The target was a DUF1798 family protein from Staphylococcus.

Target sequence: MYNDMIAVNQAIQQRFQLAKQGHTFNFETEIKPFVAKVDALVSSFKQQFHIVTSYPYFNSHKFNRFIQLIEEVSVECHYKNTSIKVFNDKIKVITHDLNYLKQMSEQKNV

Starting nanobody binder, numbered sequentially along the chain: EVQLLESGGGLVQPGGSLRLSCAASGFTVYDSSMSWVRQAPGKGPEWVSGILRNQDITMYADSVKGRFTISRDNSKNTLYLQMNSLRAEDTAVYYCAKHKGYLPFDGNFEYRGQGTLVTVSS

Co-folded model of the target and the binder:
């Protein structure tokens, strides 16, 4: 699960670089299917609410914020007019949280 | 109480322009992802355009991209659709929709208005 979310986070960043370079994504064949793929991963992650919110420093507020940020960047990455600073700040938070969540999921049976 | 009131529809010749308005009450338009959906006679609903909450990111169906522009005026709590280069296939009832979630292009809207009819005919 977290490896797939990390891969999607990388794909989001690659799409943003293309958008800033002037690439126009087709809505029906590129944007909509990609956002649907991300939404499916987020739905699977939502099933982990009780496990994830039991981790140190990952309460329900942080859980909801993490989901919100991923949903936002999964759309915003396709558009040239998305603010570089705002987008990169969101990615920084998402990346930090994914690394933490992956680490926690691998420590449980210690 | 959430209300959405569409206006600005009418009869227009091919190549013409119209601006649709959606006056909203009971919520702040800027804080919701909003969309325009149209329904042609005898057809199902078709998503046209969307705008993300709290941002100026706009989206368009391929059939209208480059011809239509979604916008909002937060001081009037109103959503707009500027329609240019109109074609006969744009004939439909146009609805503005308030979405529950972030994505303004799924069928998961929670409210829509009564609609405004746009007829594109010679």
């Amino acid at each position: 699960m977290y490896n797939d979310m990390i891969a999607v986070n990388q794909a989001i960043q690659q799409r943003f670089q293309l958008a800033k370079q002037g690439h126009t994504f087709n809505f029906e064949t590129e944007i909509k299917p990609f956002v649907a793929k991300v939404d499916a991963l987020v739905s699977s992650f939502k099933q982990q609410f009780h496990i994830v919110t039991s981790y140190p420093y990952f309460n329900s507020h942080k859980f909801n914020r993490f989901i919100q940020l991923i949903e936002e960047v999964s759309v915003e990455c396709h558009y040239k007019n998305t603010s570089i600073k705002v987008f990169n700040d969101k990615i920084k938070v998402i990346t930090h949280d994914l690394n933490y969540l992956k680490q926690m999921s691998e420590q449980k049976n210690v | 109480e959430v209300q959405l009131l569409e206006s600005g529809g009418g009869l227009v010749q091919p190549g013409g322009s119209l601006r649709l308005s959606c006056a909203a009450s009971g919520f702040t338009v800027y804080d919701s992802s909003m969309s325009w959906v149209r329904q042609a006679p005898g057809k199902g609903p078709e998503w046209v355009s969307g705008i993300l909450r709290n941002q100026d990111i706009t989206m368009y169906a391929d059939s209208v991209k480059g011809r239509f522009t979604i916008s909002r005026d937060n001081s009037k709590n109103t959503l707009y659709l500027q329609m240019n280069s109109l074609r006969a296939e744009d004939t439909a009832v146009y609805y503005c929709a308030k979405h529950k979630g972030y994505l303004p292009f799924d069928g998961n809207f929670e409210y829509r208005g009564q609609g405004t009819l746009v007829t594109v005919s010679s």

All structures and changes in binding described here were computed predictions, and none was checked by experiment.

With F105P in the binder's CDR3, predicted binding weakened sharply. F105 had rested against the target's helical residues F27, K32 and V35, whereas the proline design could not be placed reliably on the target. Proline both removes the aromatic ring and restricts the backbone, so it may have distorted the loop. The starting design remained the parent sequence.

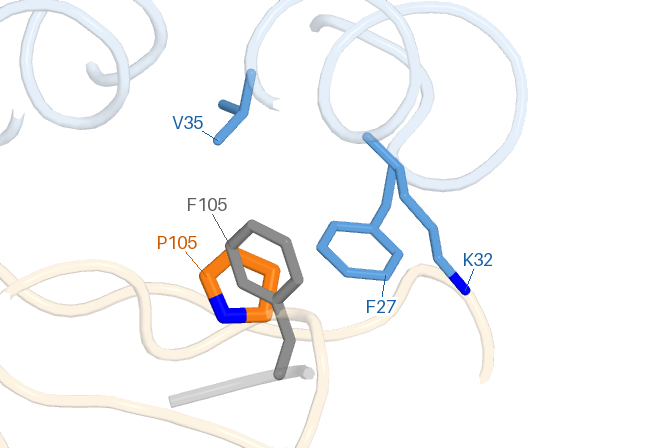
F105P beside target F27, K32 and V35, with the old side chain in gray, the new one in orange and target residues in blue. In every panel, a dashed line is a polar contact in that particular model; the text goes by what most predictions agree on, which may be fewer bonds.

Per the model, D56S in CDR2 moved binding neither appreciably up nor down from the parent sequence. D56 had only grazed target N81, and serine made no lasting contact, which suggests that this side chain contributed little. The replacement was not kept.

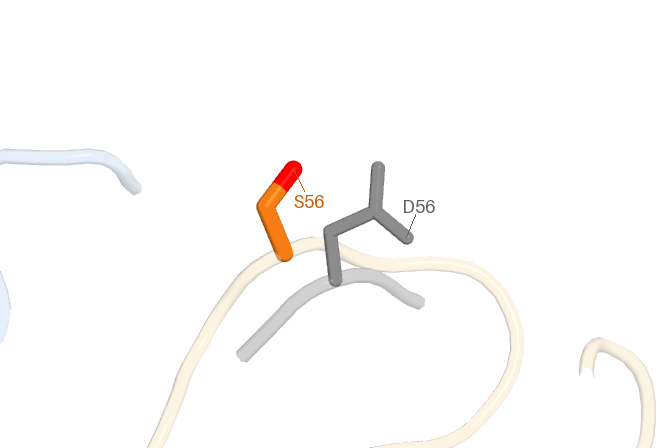
D56S, with no target residue near enough to be drawn.

It would seem that Y102K in CDR3 left predicted affinity lower. Y102 had lain against target E71, E72 and V75 and hydrogen-bonded to E76. Lysine might look suited to this acidic stretch of helix, but the design gave no dependable bound structure. A positive charge apparently could not stand in for the ring and its hydroxyl.

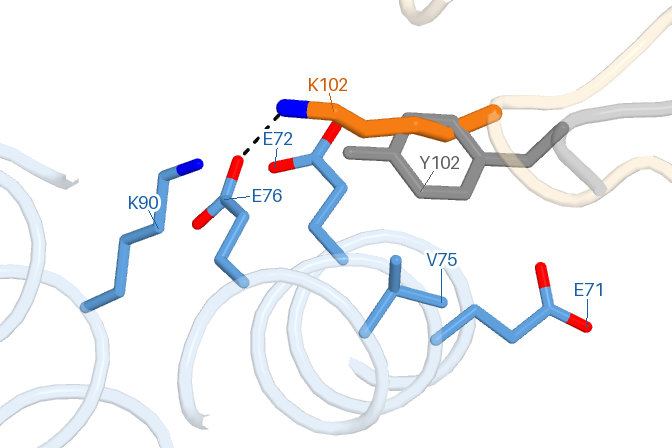
Y102K with target E71, E72, V75, E76 and K90.

The Y102R replacement also compromised predicted affinity. Arginine offers a flat, hydrogen-bonding group along with its charge, yet the binder's placement again became uncertain. Tyrosine's combination of nonpolar contact with target V75 and a hydrogen bond to E76 probably mattered more than charge pairing, and Y102 stayed.

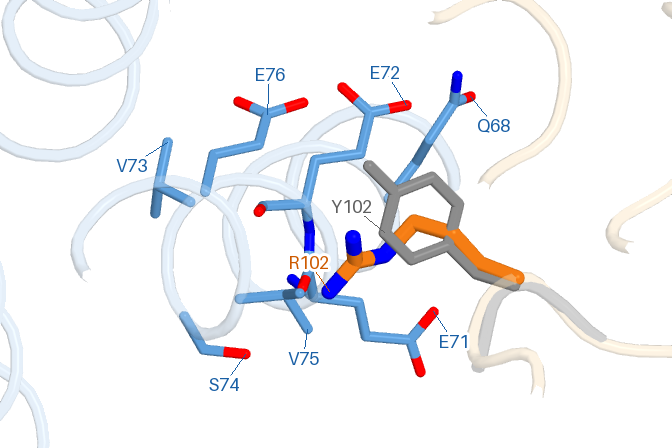
Y102R laid onto the parent's pose, with target residues including E71, E72, V75 and E76.

The modelled interface after F105W was plausibly more stable. Tryptophan kept the contacts with target F27, K32 and V35 and also reached V75, which binder M59 stopped touching. Extending CDR3's cover of this largely nonpolar surface may explain the gain. This design became the parent sequence.

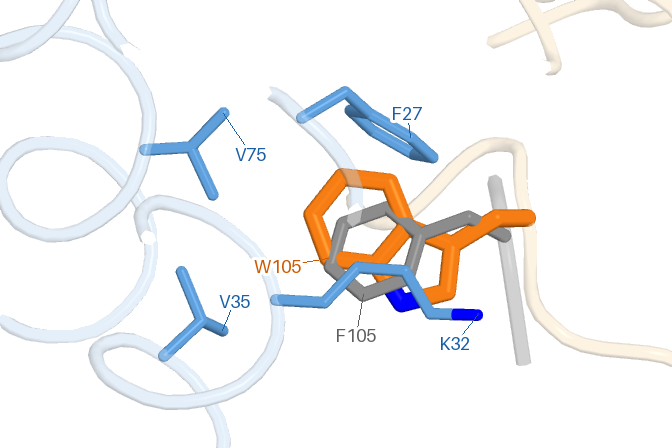
F105W with target F27, K32, V35 and V75.

With L52D in CDR2, computed binding weakened. Leucine had sat against target V75, whereas aspartate put a negative charge near target E76. The binder lost the salt bridge from R53 to target E72 and the hydrogen bond from Y102 to target E76. Binder M59 shifted from target F27 to V75, and binder D62 gained hydrogen bonds to target N26 and the F27 backbone. These apparently did not offset repulsion and the disturbed polar contacts.

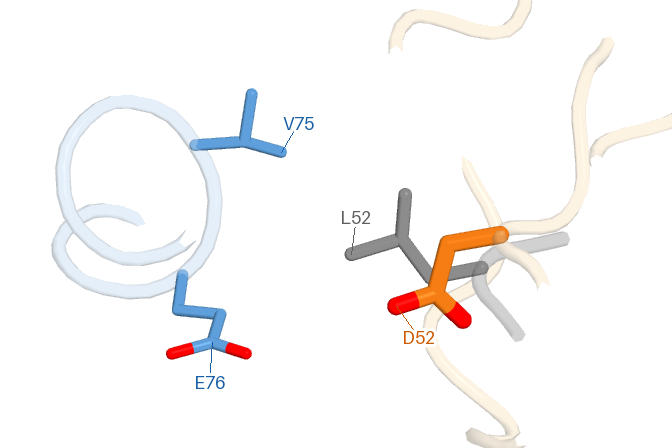
L52D with target V75 and E76.

Per the model, binding after M59R in CDR2 moved far below that of the parent sequence. Methionine had nestled against target F27 and Y79, and no trustworthy bound arrangement emerged with arginine. A long, charged side chain was probably a poor match for this aromatic surface.

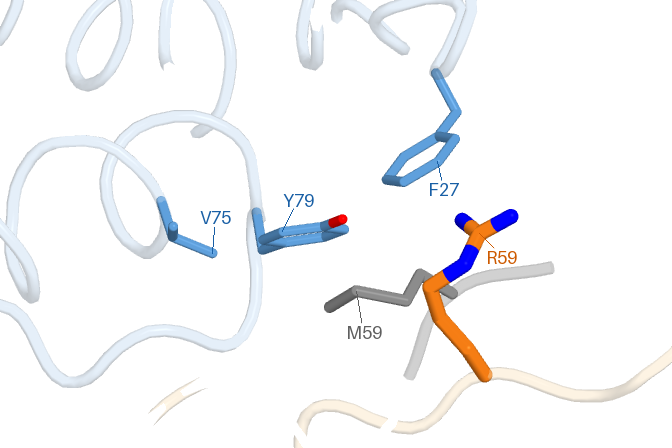
M59R with target F27, V75 and Y79.

L52H appeared to leave predicted affinity much lower. Histidine still touched target V75, as leucine had, but binder R53 lost its salt bridge to target E72 and binder Y102 its hydrogen bond to target E76. Aspartate had caused the same losses, suggesting that a polar residue here unsettled its neighbors.

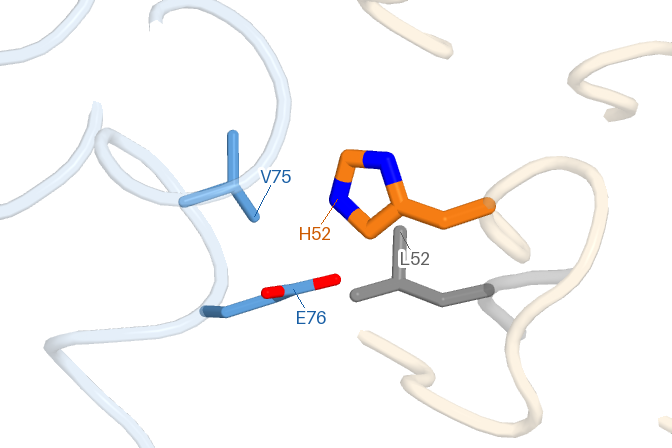
L52H with target V75 and E76.

The M59F replacement reduced computed affinity. Phenylalanine kept the contacts with target F27 and Y79 and added V75, while binder I57 gained contact with target E76. However, binder W105 came away from target V75, and the binder's R53 salt bridge and Y102 hydrogen bond disappeared. The rigid ring may have displaced neighbors that flexible methionine accommodated.

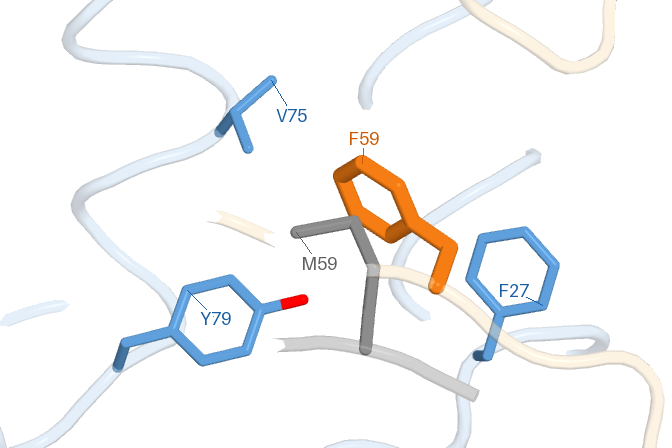
M59F with target F27, V75 and Y79.

After I57P in CDR2, the predicted interface was plausibly less stable. Isoleucine had leaned on the target's loop residues Y79 and T82, and proline retained only Y79. Binder M59 picked up target V75, but binder R53 lost its salt bridge to target E72. Proline's shorter reach or its constrained backbone could have been responsible.

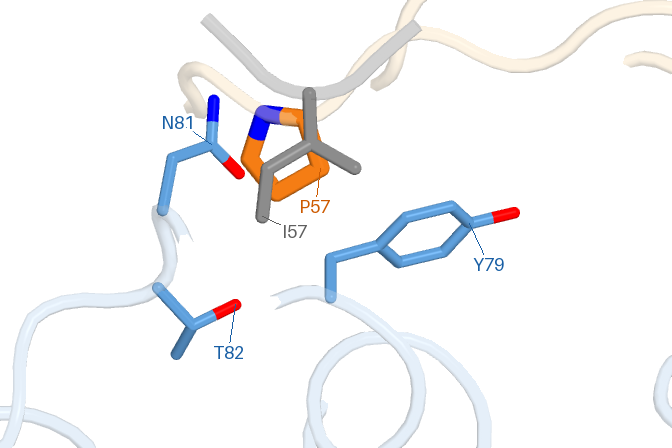
I57P with target Y79, N81 and T82.

With Q55D in CDR2, binding was predicted to weaken. Glutamine had both touched target E76 and hydrogen-bonded to it. Aspartate instead brought a like charge close to that glutamate, and with no contacts changed elsewhere, repulsion was the likeliest cause.

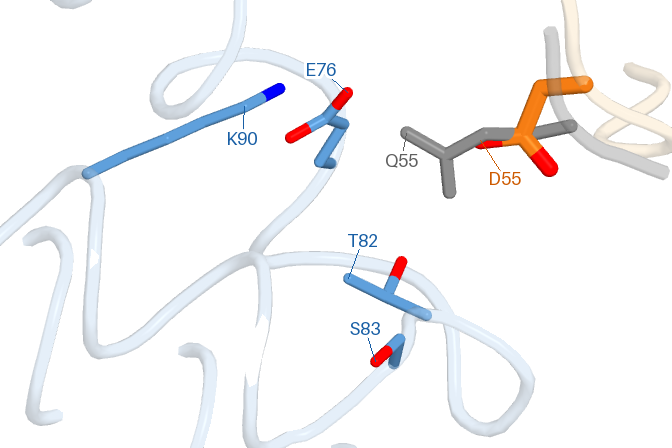
Q55D with target E76, T82, S83 and K90.

Per the model, binding after W105T stayed about level with the parent sequence. Threonine held on to target F27 and K32 but gave up V35 and V75. Meanwhile, binder L103 spread onto target F27 and V75, and binder D62 formed a hydrogen bond to target N26. A large ring thus seemed dispensable when another CDR3 residue could cover part of the same surface. The parent sequence kept W105.

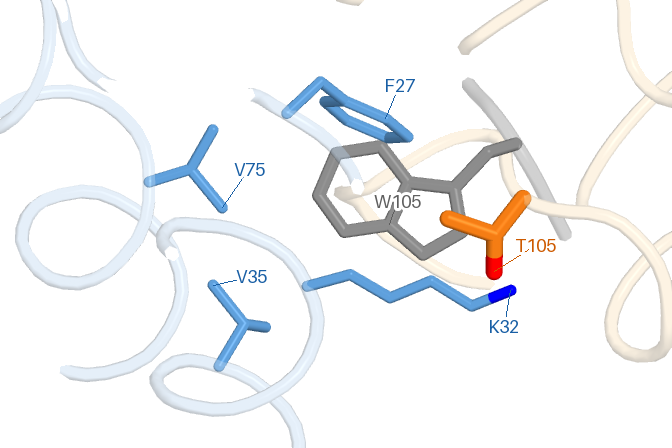
W105T with target F27, K32, V35 and V75.

It would seem that Q55V left modelled affinity higher. Valine gave up glutamine's hydrogen bond to target E76 and only brushed that residue, so the contacts did not explain the gain. Possibly a compact, uncharged side chain was easier to accommodate beside the glutamate. The parent sequence now carried Q55V+F105W.

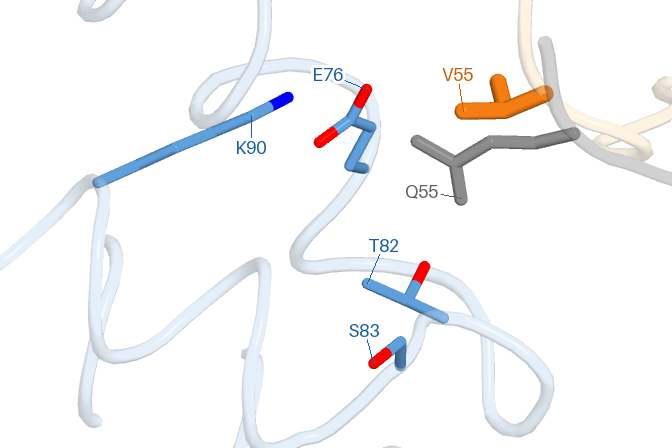
Q55V with target E76, T82, S83 and K90.

The L52I replacement boosted predicted affinity. Isoleucine made only glancing contact with target V75, where leucine had sat more closely, so tighter contact was not the explanation. Unlike aspartate and histidine, it kept the position aliphatic, and its branching near the backbone may have suited the shape of CDR2. L52I joined the parent sequence.

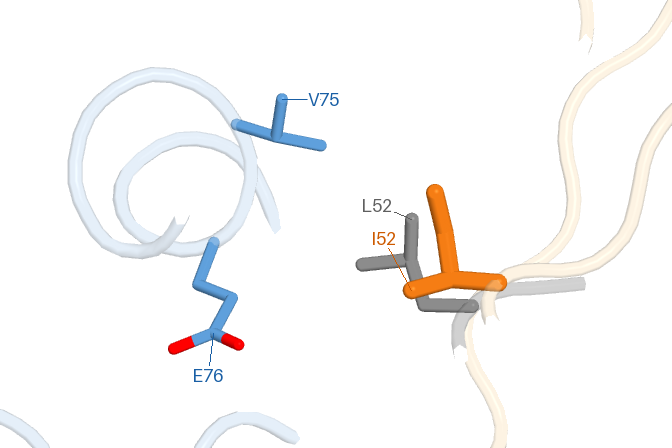
L52I with target V75 and E76.

The computed interface after T58L in CDR2 was plausibly far less stable. Threonine and leucine alike scarcely reached target Y79, and the only other change was that binder M59 settled against that tyrosine. These contacts did not account for so large a drop.

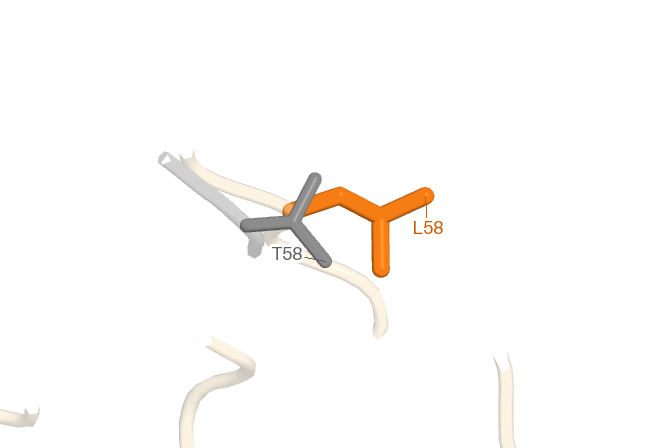
T58L, with no target residue near enough to be drawn.

With T58Y, predicted binding also weakened greatly. Tyrosine, like threonine, only skimmed target Y79. Binder M59 again gained contact with that residue, while binder W105 lost target V75. Since both larger side chains fared badly without engaging the target, threonine may have been supporting the binder's own conformation. T58 was retained.

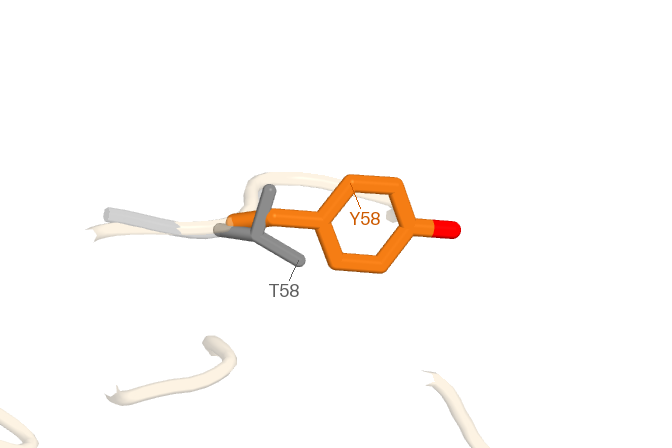
T58Y, with no target residue near enough to be drawn.

The highest-ranked design was L52I+Q55V+F105W, which had a confidently modelled interface and was predicted to bind far better than the starting nanobody.

Its sequence: EVQLLESGGGLVQPGGSLRLSCAASGFTVYDSSMSWVRQAPGKGPEWVSGIIRNVDITMYADSVKGRFTISRDNSKNTLYLQMNSLRAEDTAVYYCAKHKGYLPWDGNFEYRGQGTLVTVSS

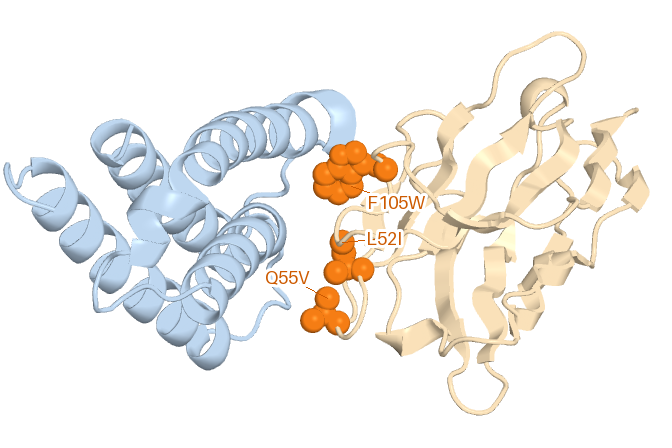
The whole complex, with the target in pale blue, the binder in pale orange and the side chains changed by L52I+Q55V+F105W as orange spheres.

Overall, the predictions favored a binder that covered the target's nonpolar and aromatic residues with uncharged side chains. In CDR3, this meant tyrosine at 102, lying along target E71, E72 and V75 and hydrogen-bonding to E76, with leucine at 103 against target V35 and E71. Tryptophan at 105 spanned target F27, K32, V35 and V75, although threonine did about as well. Binder I57 covered target E76 and Y79, and the binder's flexible M59 and framework W47 met target F27. Where contact was light, the preferred binder residues were the branched aliphatics I52 and V55 and the small T58.

The predictions disfavored aspartate at binder positions 52 and 55 near target E76, histidine at 52, proline at 57 or 105, bulkier residues at 58, and arginine or phenylalanine at 59. Despite the acidic target helix, they also weighed against trading binder Y102 for a positive charge.